# Fitting a minibinder to a carrier domain-containing protein

How does a small helical protein grip a surface that is oily in the middle and charged around the edge? The target, a carrier domain-containing protein from Intrasporangiaceae, offers a patch of proline, phenylalanine, cysteine and aliphatic side chains bordered by acids and arginines. A binder has to cover the patch while accommodating those charges.

Every structure and binding effect described here is computed, not measured.

Target sequence: MTPDKARTIYLKAVRKVAPDADLEAVRAGADVRYVCHLDPPRFCSFVGRLSELAGFEVHLDDADADSLRTIDDAVRFLVNESSRLTLLGLHTAG

Starting binder, 83 residues: PSRRERLERTRDELVKVAEEAAEELKREGMEPEDAERYLEQIKSFLKELVEKEDVKALRRMRSIIRIGVKFLKEEIREKAARQ

Here is the predicted structure of the unmutated complex.
Amino acid sequence: MTPDKARTIYLKAVRKVAPDADLEAVRAGADVRYVCHLDPPRFCSFVGRLSELAGFEVHLDDADADSLRTIDDAVRFLVNESSRLTLLGLHTAG
Amino acid sequence: PSRRERLERTRDELVKVAEEAAEELKREGMEPEDAERYLEQIKSFLKELVEKEDVKALRRMRSIIRIGVKFLKEEIREKAARQ
Repeated sequence: MTPDKARTIYLKAVRKVAPDADLEAVRAGADVRYVCHLDPPRFCSFVGRLSELAGFEVHLDDADADSLRTIDDAVRFLVNESSRLTLLGLHTAG
Repeated sequence: PSRRERLERTRDELVKVAEEAAEELKREGMEPEDAERYLEQIKSFLKELVEKEDVKALRRMRSIIRIGVKFLKEEIREKAARQ
């Protein structure tokens, strides 16, 4: 997964679950906790949408939750996780 | 057990997690009405997920509840620090 694809995936997921969000602020690095109203249903849907678009399940622990707060952190997480799963044979390019 | 029974068991476990979360938030200083609203929102969503048989979303909810508590505790502490 390229960083550009990861950016696109993140922004699509934000738009899907928070269509009224300030996407320019998100693109500029704003923390999605404050830009979006991510109550539990919306946050669950956000992670689900990221997982669908990325082609692998995004697992949330404390470190992973912090990694999804800004677009640059999320891009780094998605690119690294995609590479890790490919290296281990756990993710197909389907 | 059937798929539906497994989902209902998972929902019941997550309701307990959410109940514990609401009590923790009250101990941290959240108004009881707000903590109960948080709990009811989660219970309503879990019911929806079981009805849709959305296994993946249901499995995410333990982490979602924990992260939500973390964020709300941060907000409570920040508000207290400003006063």

The binder meets the target with helices 2 and 3. Each step edits the best design so far and is compared with it.

## Step 1: I42E, R60I and R66Y

Binder I42, on helix 2, rests on target P40. On helix 3, binder R60 lies against target C44 and V47 and pairs with E57, while binder R66 pairs with target D62.

With these edits, predicted affinity falls steeply. No reliable pose emerges. An acid against proline and two lost ion pairs are plausible costs, but they cannot be separated.

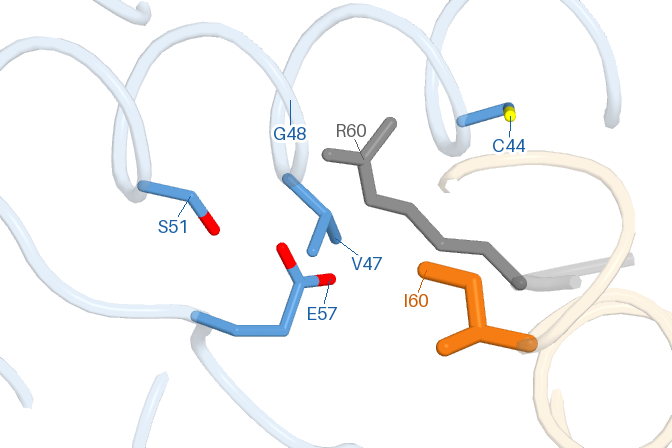
R60I overlaid on the earlier pose near target C44, V47 and E57, with the old side chain gray, the new one orange and target residues blue. Throughout, dashed lines are the polar contacts of just the one model drawn; the discussion ignores those that don't recur across predictions.

## Step 2: S63A and I64V

On helix 3, binder S63 touches target L60 and hydrogen-bonds to its backbone. Binder I64 sits on target P40, F43 and C44.

Swapped in together, the edits boost predicted binding, and both are carried forward. Binder A63 gives up the hydrogen bond but still touches target L60, and binder V64 keeps all three partners. Smaller nonpolar side chains may let the helix settle more comfortably.

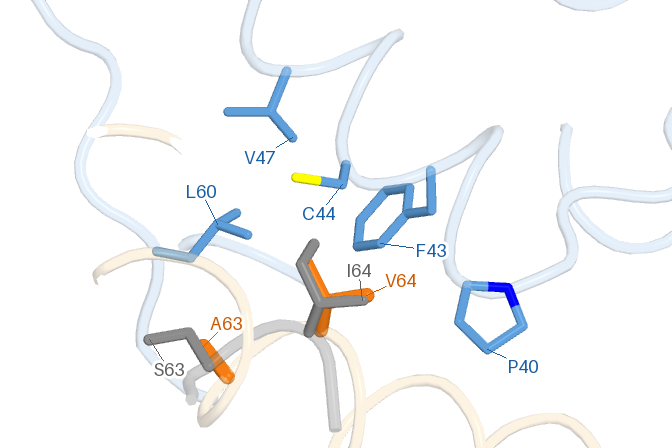
S63A and I64V with target P40, F43, C44 and L60.

## Step 3: F45E, K70H and F71Y

Binder F45, on helix 2, covers target P41 and C44. On helix 3, binder K70 pairs with target D66, and binder F71 leans on target R33 and R69.

The variant is predicted to bind far less tightly than the best design so far. The pose shifts, and binder E45 finds no lasting partner. Binder H70 reaches target D62 and D66, and binder Y71 meets target R33, L38, D39 and P40. Replacing a ring with an acid on the nonpolar patch is a likely cost.

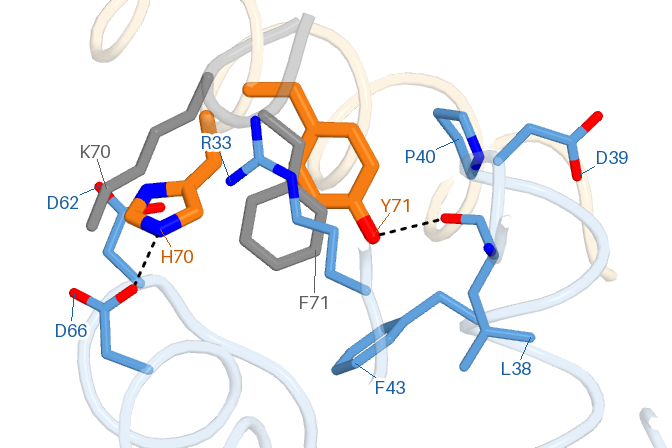
F71Y and K70H with target R33, L38, D39, P40, D62 and D66.

## Step 4: F45I and I67L

Binder F45 covers target P41 and C44, while binder I67, on helix 3, nestles among target F43, L60 and A65.

The bottom line is much poorer predicted binding, with no dependable pose. Both replacements are hydrophobic, which suggests that shape matters at one or both positions.

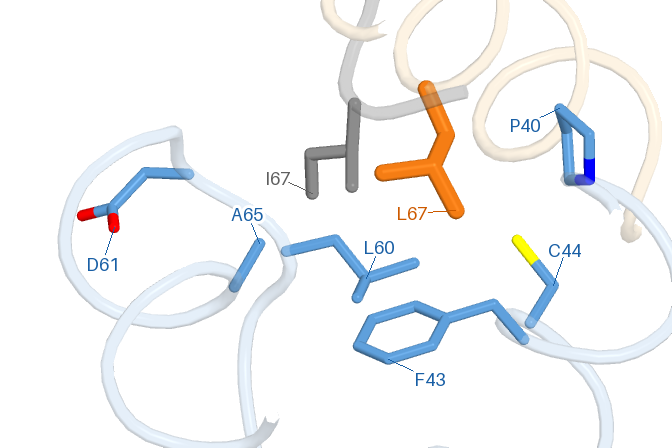
I67L with target F43, L60 and A65.

## Step 5: Y38F, R66E and I67V

Binder Y38, on helix 2, touches target P40. Binder R66 now has no lasting contact, and binder I67 meets target F43, L60 and A65.

After these edits, the complex is expected to form less readily. Binder F38 keeps target P40, but binder V67 no longer reaches target L60. That gap may be costly, as may placing binder E66, which contacts nothing steadily, near an acidic loop.

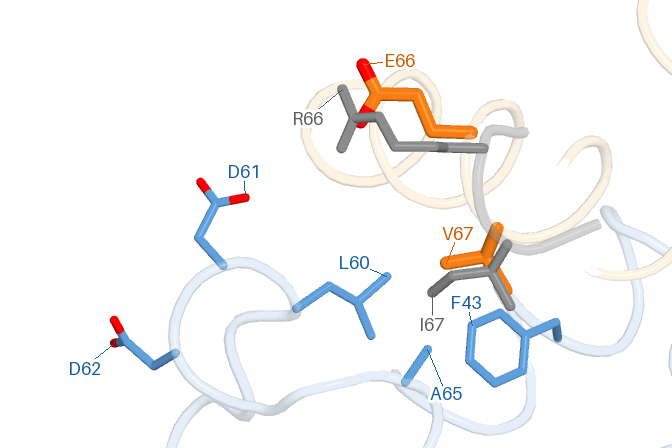
I67V and R66E with target F43, L60, D61, D62 and A65.

## Step 6: R66N, F71Q and E78M

Binder R66 is unengaged, and binder F71 leans on target R33 and R69. Farther along helix 3, binder E78 pairs with target R33 and hydrogen-bonds to Y34.

This binder roughly matches the best design so far in predicted binding and is not kept. Binder Q71 retains only target R33, binder N66 and M78 make no lasting contact, and binder K70 loses its salt bridge. These edge contacts seem to add little, unless opposing effects cancel.

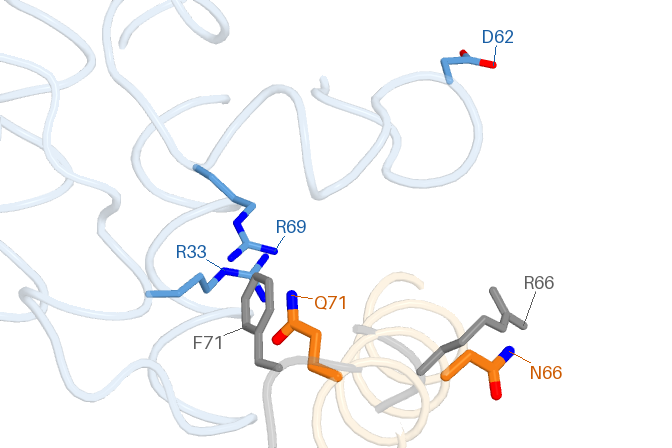
F71Q and R66N with target R33, D62 and R69.

## Step 7: F45D

This edit changes only binder F45, the ring over target P41 and C44.

Predicted affinity drops sharply. Binder D45 holds no contact, the pose shifts, and binder Y38 leaves target P40. A short, charged side chain presumably cannot replace the ring's broad nonpolar face.

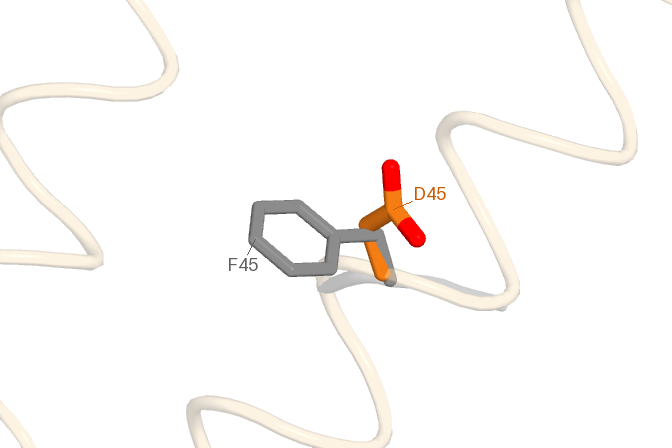
F45D with the old binder overlaid on the new pose, and no target residue close enough to draw.

## Step 8: F45I, A57P and R60H

Binder F45 covers target P41 and C44. On helix 3, binder A57 grazes target C44, and binder R60 spans target C44, V47 and E57.

The changes severely impair predicted binding, leaving no trustworthy pose. Besides the loss of the ring, proline may disrupt the helix, and histidine lacks arginine's reach and dependable charge.

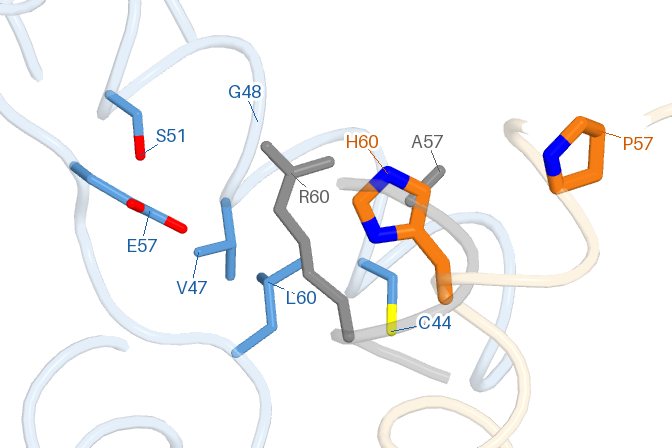
R60H and A57P with target C44, V47 and E57.

## Step 9: I67W and E74K

Binder I67 sits among target F43, L60 and A65. Binder E74, on helix 3, pairs with target R33 and R69.

The modelled complex is much weaker. Binder W67 keeps its partners and adds target A63 and the backbone of D64. Binder K74 pairs with target D66, which binder K70 releases. Crowding by tryptophan or a positive charge near the arginines could outweigh the added contacts.

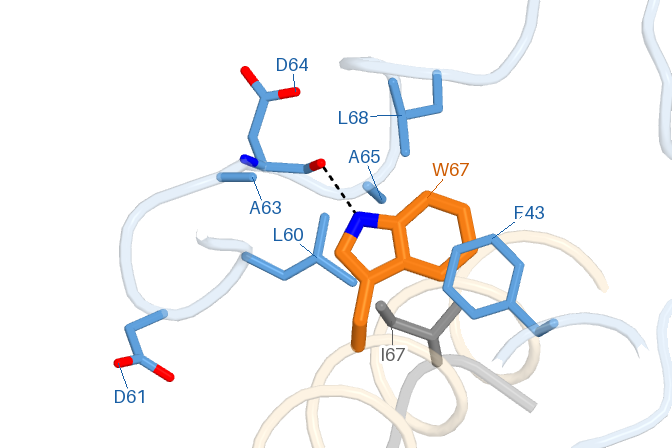
I67W with target F43, L60, A63, D64 and A65.

## Step 10: F45V

Binder F45, lying on target P41 and C44, is again the only residue edited.

The result is far poorer predicted binding, and no convincing pose is found. Valine is nonpolar but small and branched, so the position appears to need the ring's size and shape as well as its hydrophobicity.

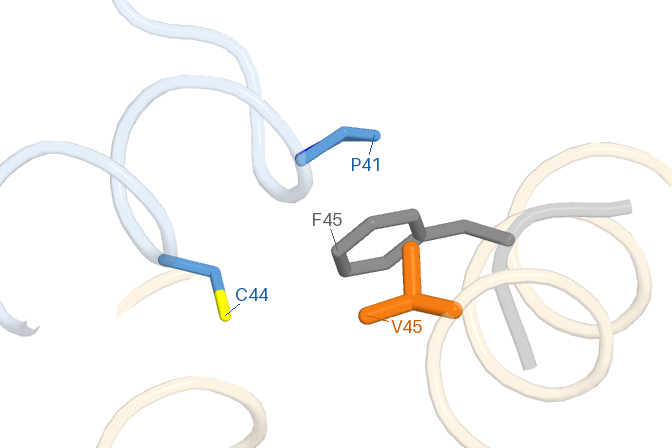
F45V with target P41 and C44.

## Step 11: A63V and K70H

Binder A63 touches target L60, and binder K70 forms a salt bridge with target D66.

The complex is predicted to form much less readily. Binder V63 adds target V47, and binder H70 touches target A65 and hydrogen-bonds to D66. Across the interface, binder Q41 loses target D39 and P41. Extra bulk at 63 may tilt the binder, though the lost charge at 70 could also matter.

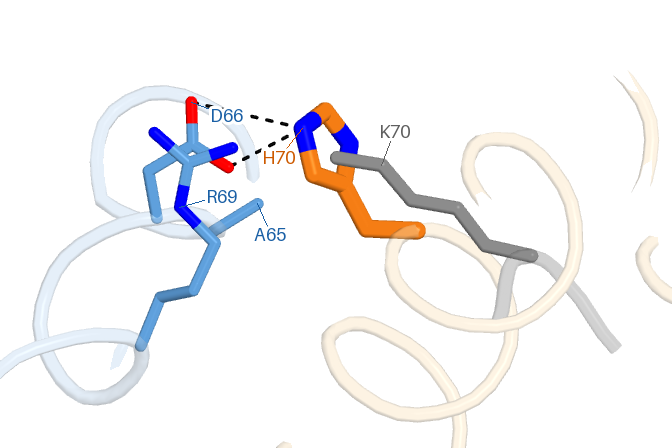
K70H with target A65, D66 and R69.

## Step 12: R6M

Binder R6 lies on helix 1 and has no lasting contact with the target.

The variant is expected to bind about as well as the best design so far and is not kept. Binder M6 is equally unengaged, consistent with a position outside the interface.

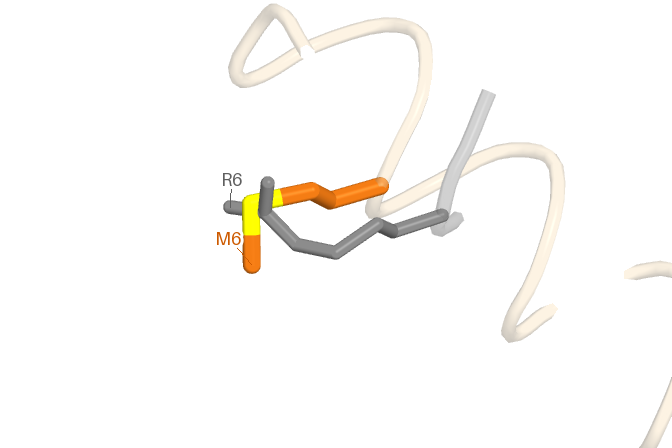
R6M, with no target residue close enough to draw.

## Step 13: E74W

Binder E74 forms salt bridges with target R33 and R69.

With this single edit, predicted affinity plunges, and no reliable pose remains. As with lysine in step 9, the negative charge is gone, suggesting that the arginines favor an acid here. Tryptophan's bulk may add to the cost.

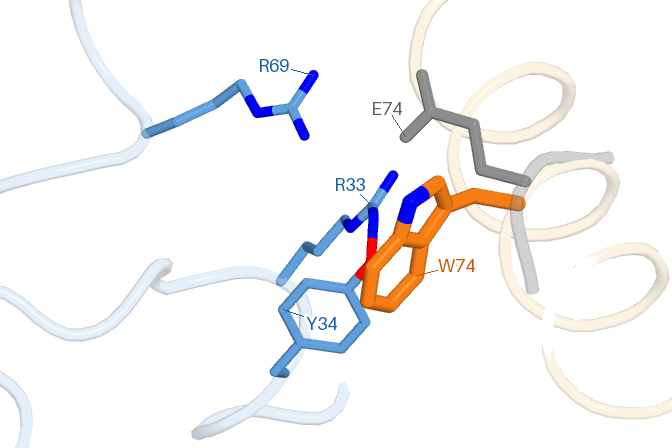
E74W overlaid on the earlier pose, with target R33, Y34 and R69.

## Step 14: Y38M, F71W and E78A

Binder Y38 touches target P40, binder F71 leans on target R33 and R69, and binder E78 engages target R33 and Y34.

The edits strengthen predicted binding, and all three are carried forward. Binder M38 keeps target P40, while binder A78 makes no lasting contact. Binder W71 packs against target R33, F43, A65 and R69 and hydrogen-bonds to R33 and D66. Its larger ring plausibly links the nonpolar patch to the charged rim, although no variant isolates it.

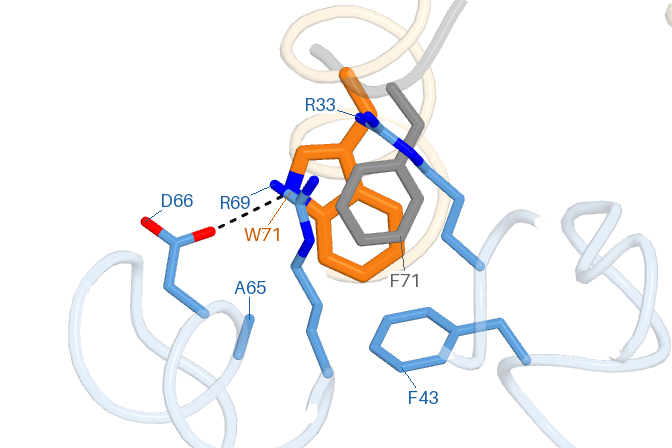
F71W with target R33, F43, A65, D66 and R69.

## Step 15: F45Q and K56H

Binder F45 covers target P41 and C44, and binder K56, on helix 3, brushes target E57.

The variant is predicted to bind far less tightly. Binder H56 rests on target E57, but binder Q45 only skims target C44, and binder I42, R60 and W71 each lose a contact. Even a neutral replacement for the ring seems to loosen the interface, though the effect of K56H is not separated.

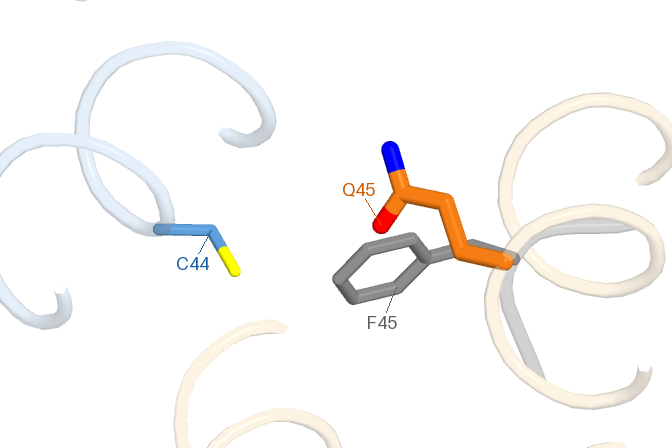
F45Q near target C44, with the old binder overlaid on the new pose.

## Step 16: Q41S

Binder Q41, on helix 2, touches target D39 and P41 and hydrogen-bonds to D39.

Predicted binding improves, and the edit is kept. Binder S41 only brushes those residues, and binder E74 loses its salt bridge to target R33. The contacts do not explain the gain.

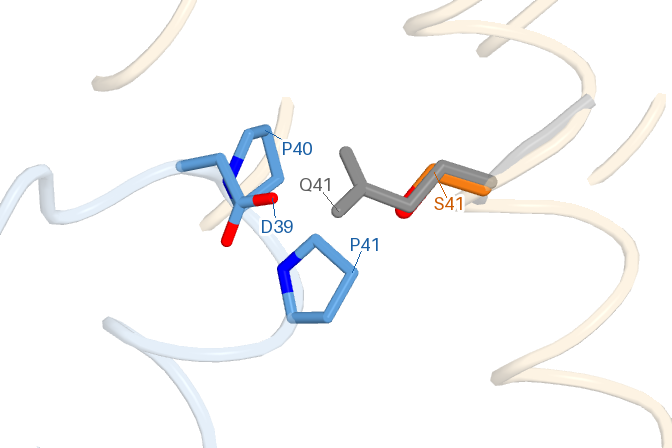
Q41S with target D39, P40 and P41.

## The final design

The best design overall carries Y38M, Q41S, S63A, I64V, F71W and E78A. It is predicted to bind far better than the starting binder, with a confidently modelled interface.

Final sequence: PSRRERLERTRDELVKVAEEAAEELKREGMEPEDAERMLESIKSFLKELVEKEDVKALRRMRAVIRIGVKWLKEEIRAKAARQ

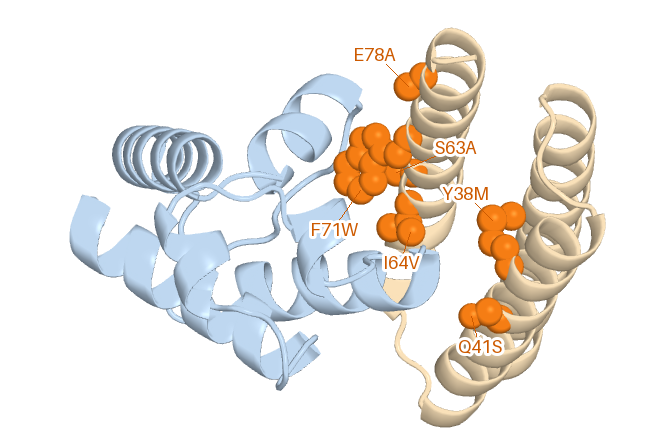
The final complex, with the target pale blue, the binder pale orange and side chains that differ from the start as orange spheres.

## What this target wants

The predictions favor a closely fitted nonpolar center. Binder F45 over target P41 and C44 is the clearest preference, since every variant replacing it fares far worse. Around it, the favored design has binder I42 on target P40, binder M61 on target C44, compact binder A63 and V64 on the patch, and binder I67 among target F43, L60 and A65. Binder W71 spans center and rim.

At the rim, the models favor an acid at binder 74 facing target R69. The final design also pairs binder R60 with target E57, binder K70 with target D66, and binder E75 with target R33, though none of these is tested alone. Serine is preferred to glutamine at binder 41, while binder 6 and 78 appear tolerant.

The predictions argue against small or polar residues at binder 45 and against bulk or positive charge at 74. With less certainty, because the edits come in groups, they also discourage reshaping 67, enlarging 63, or placing histidine at 70.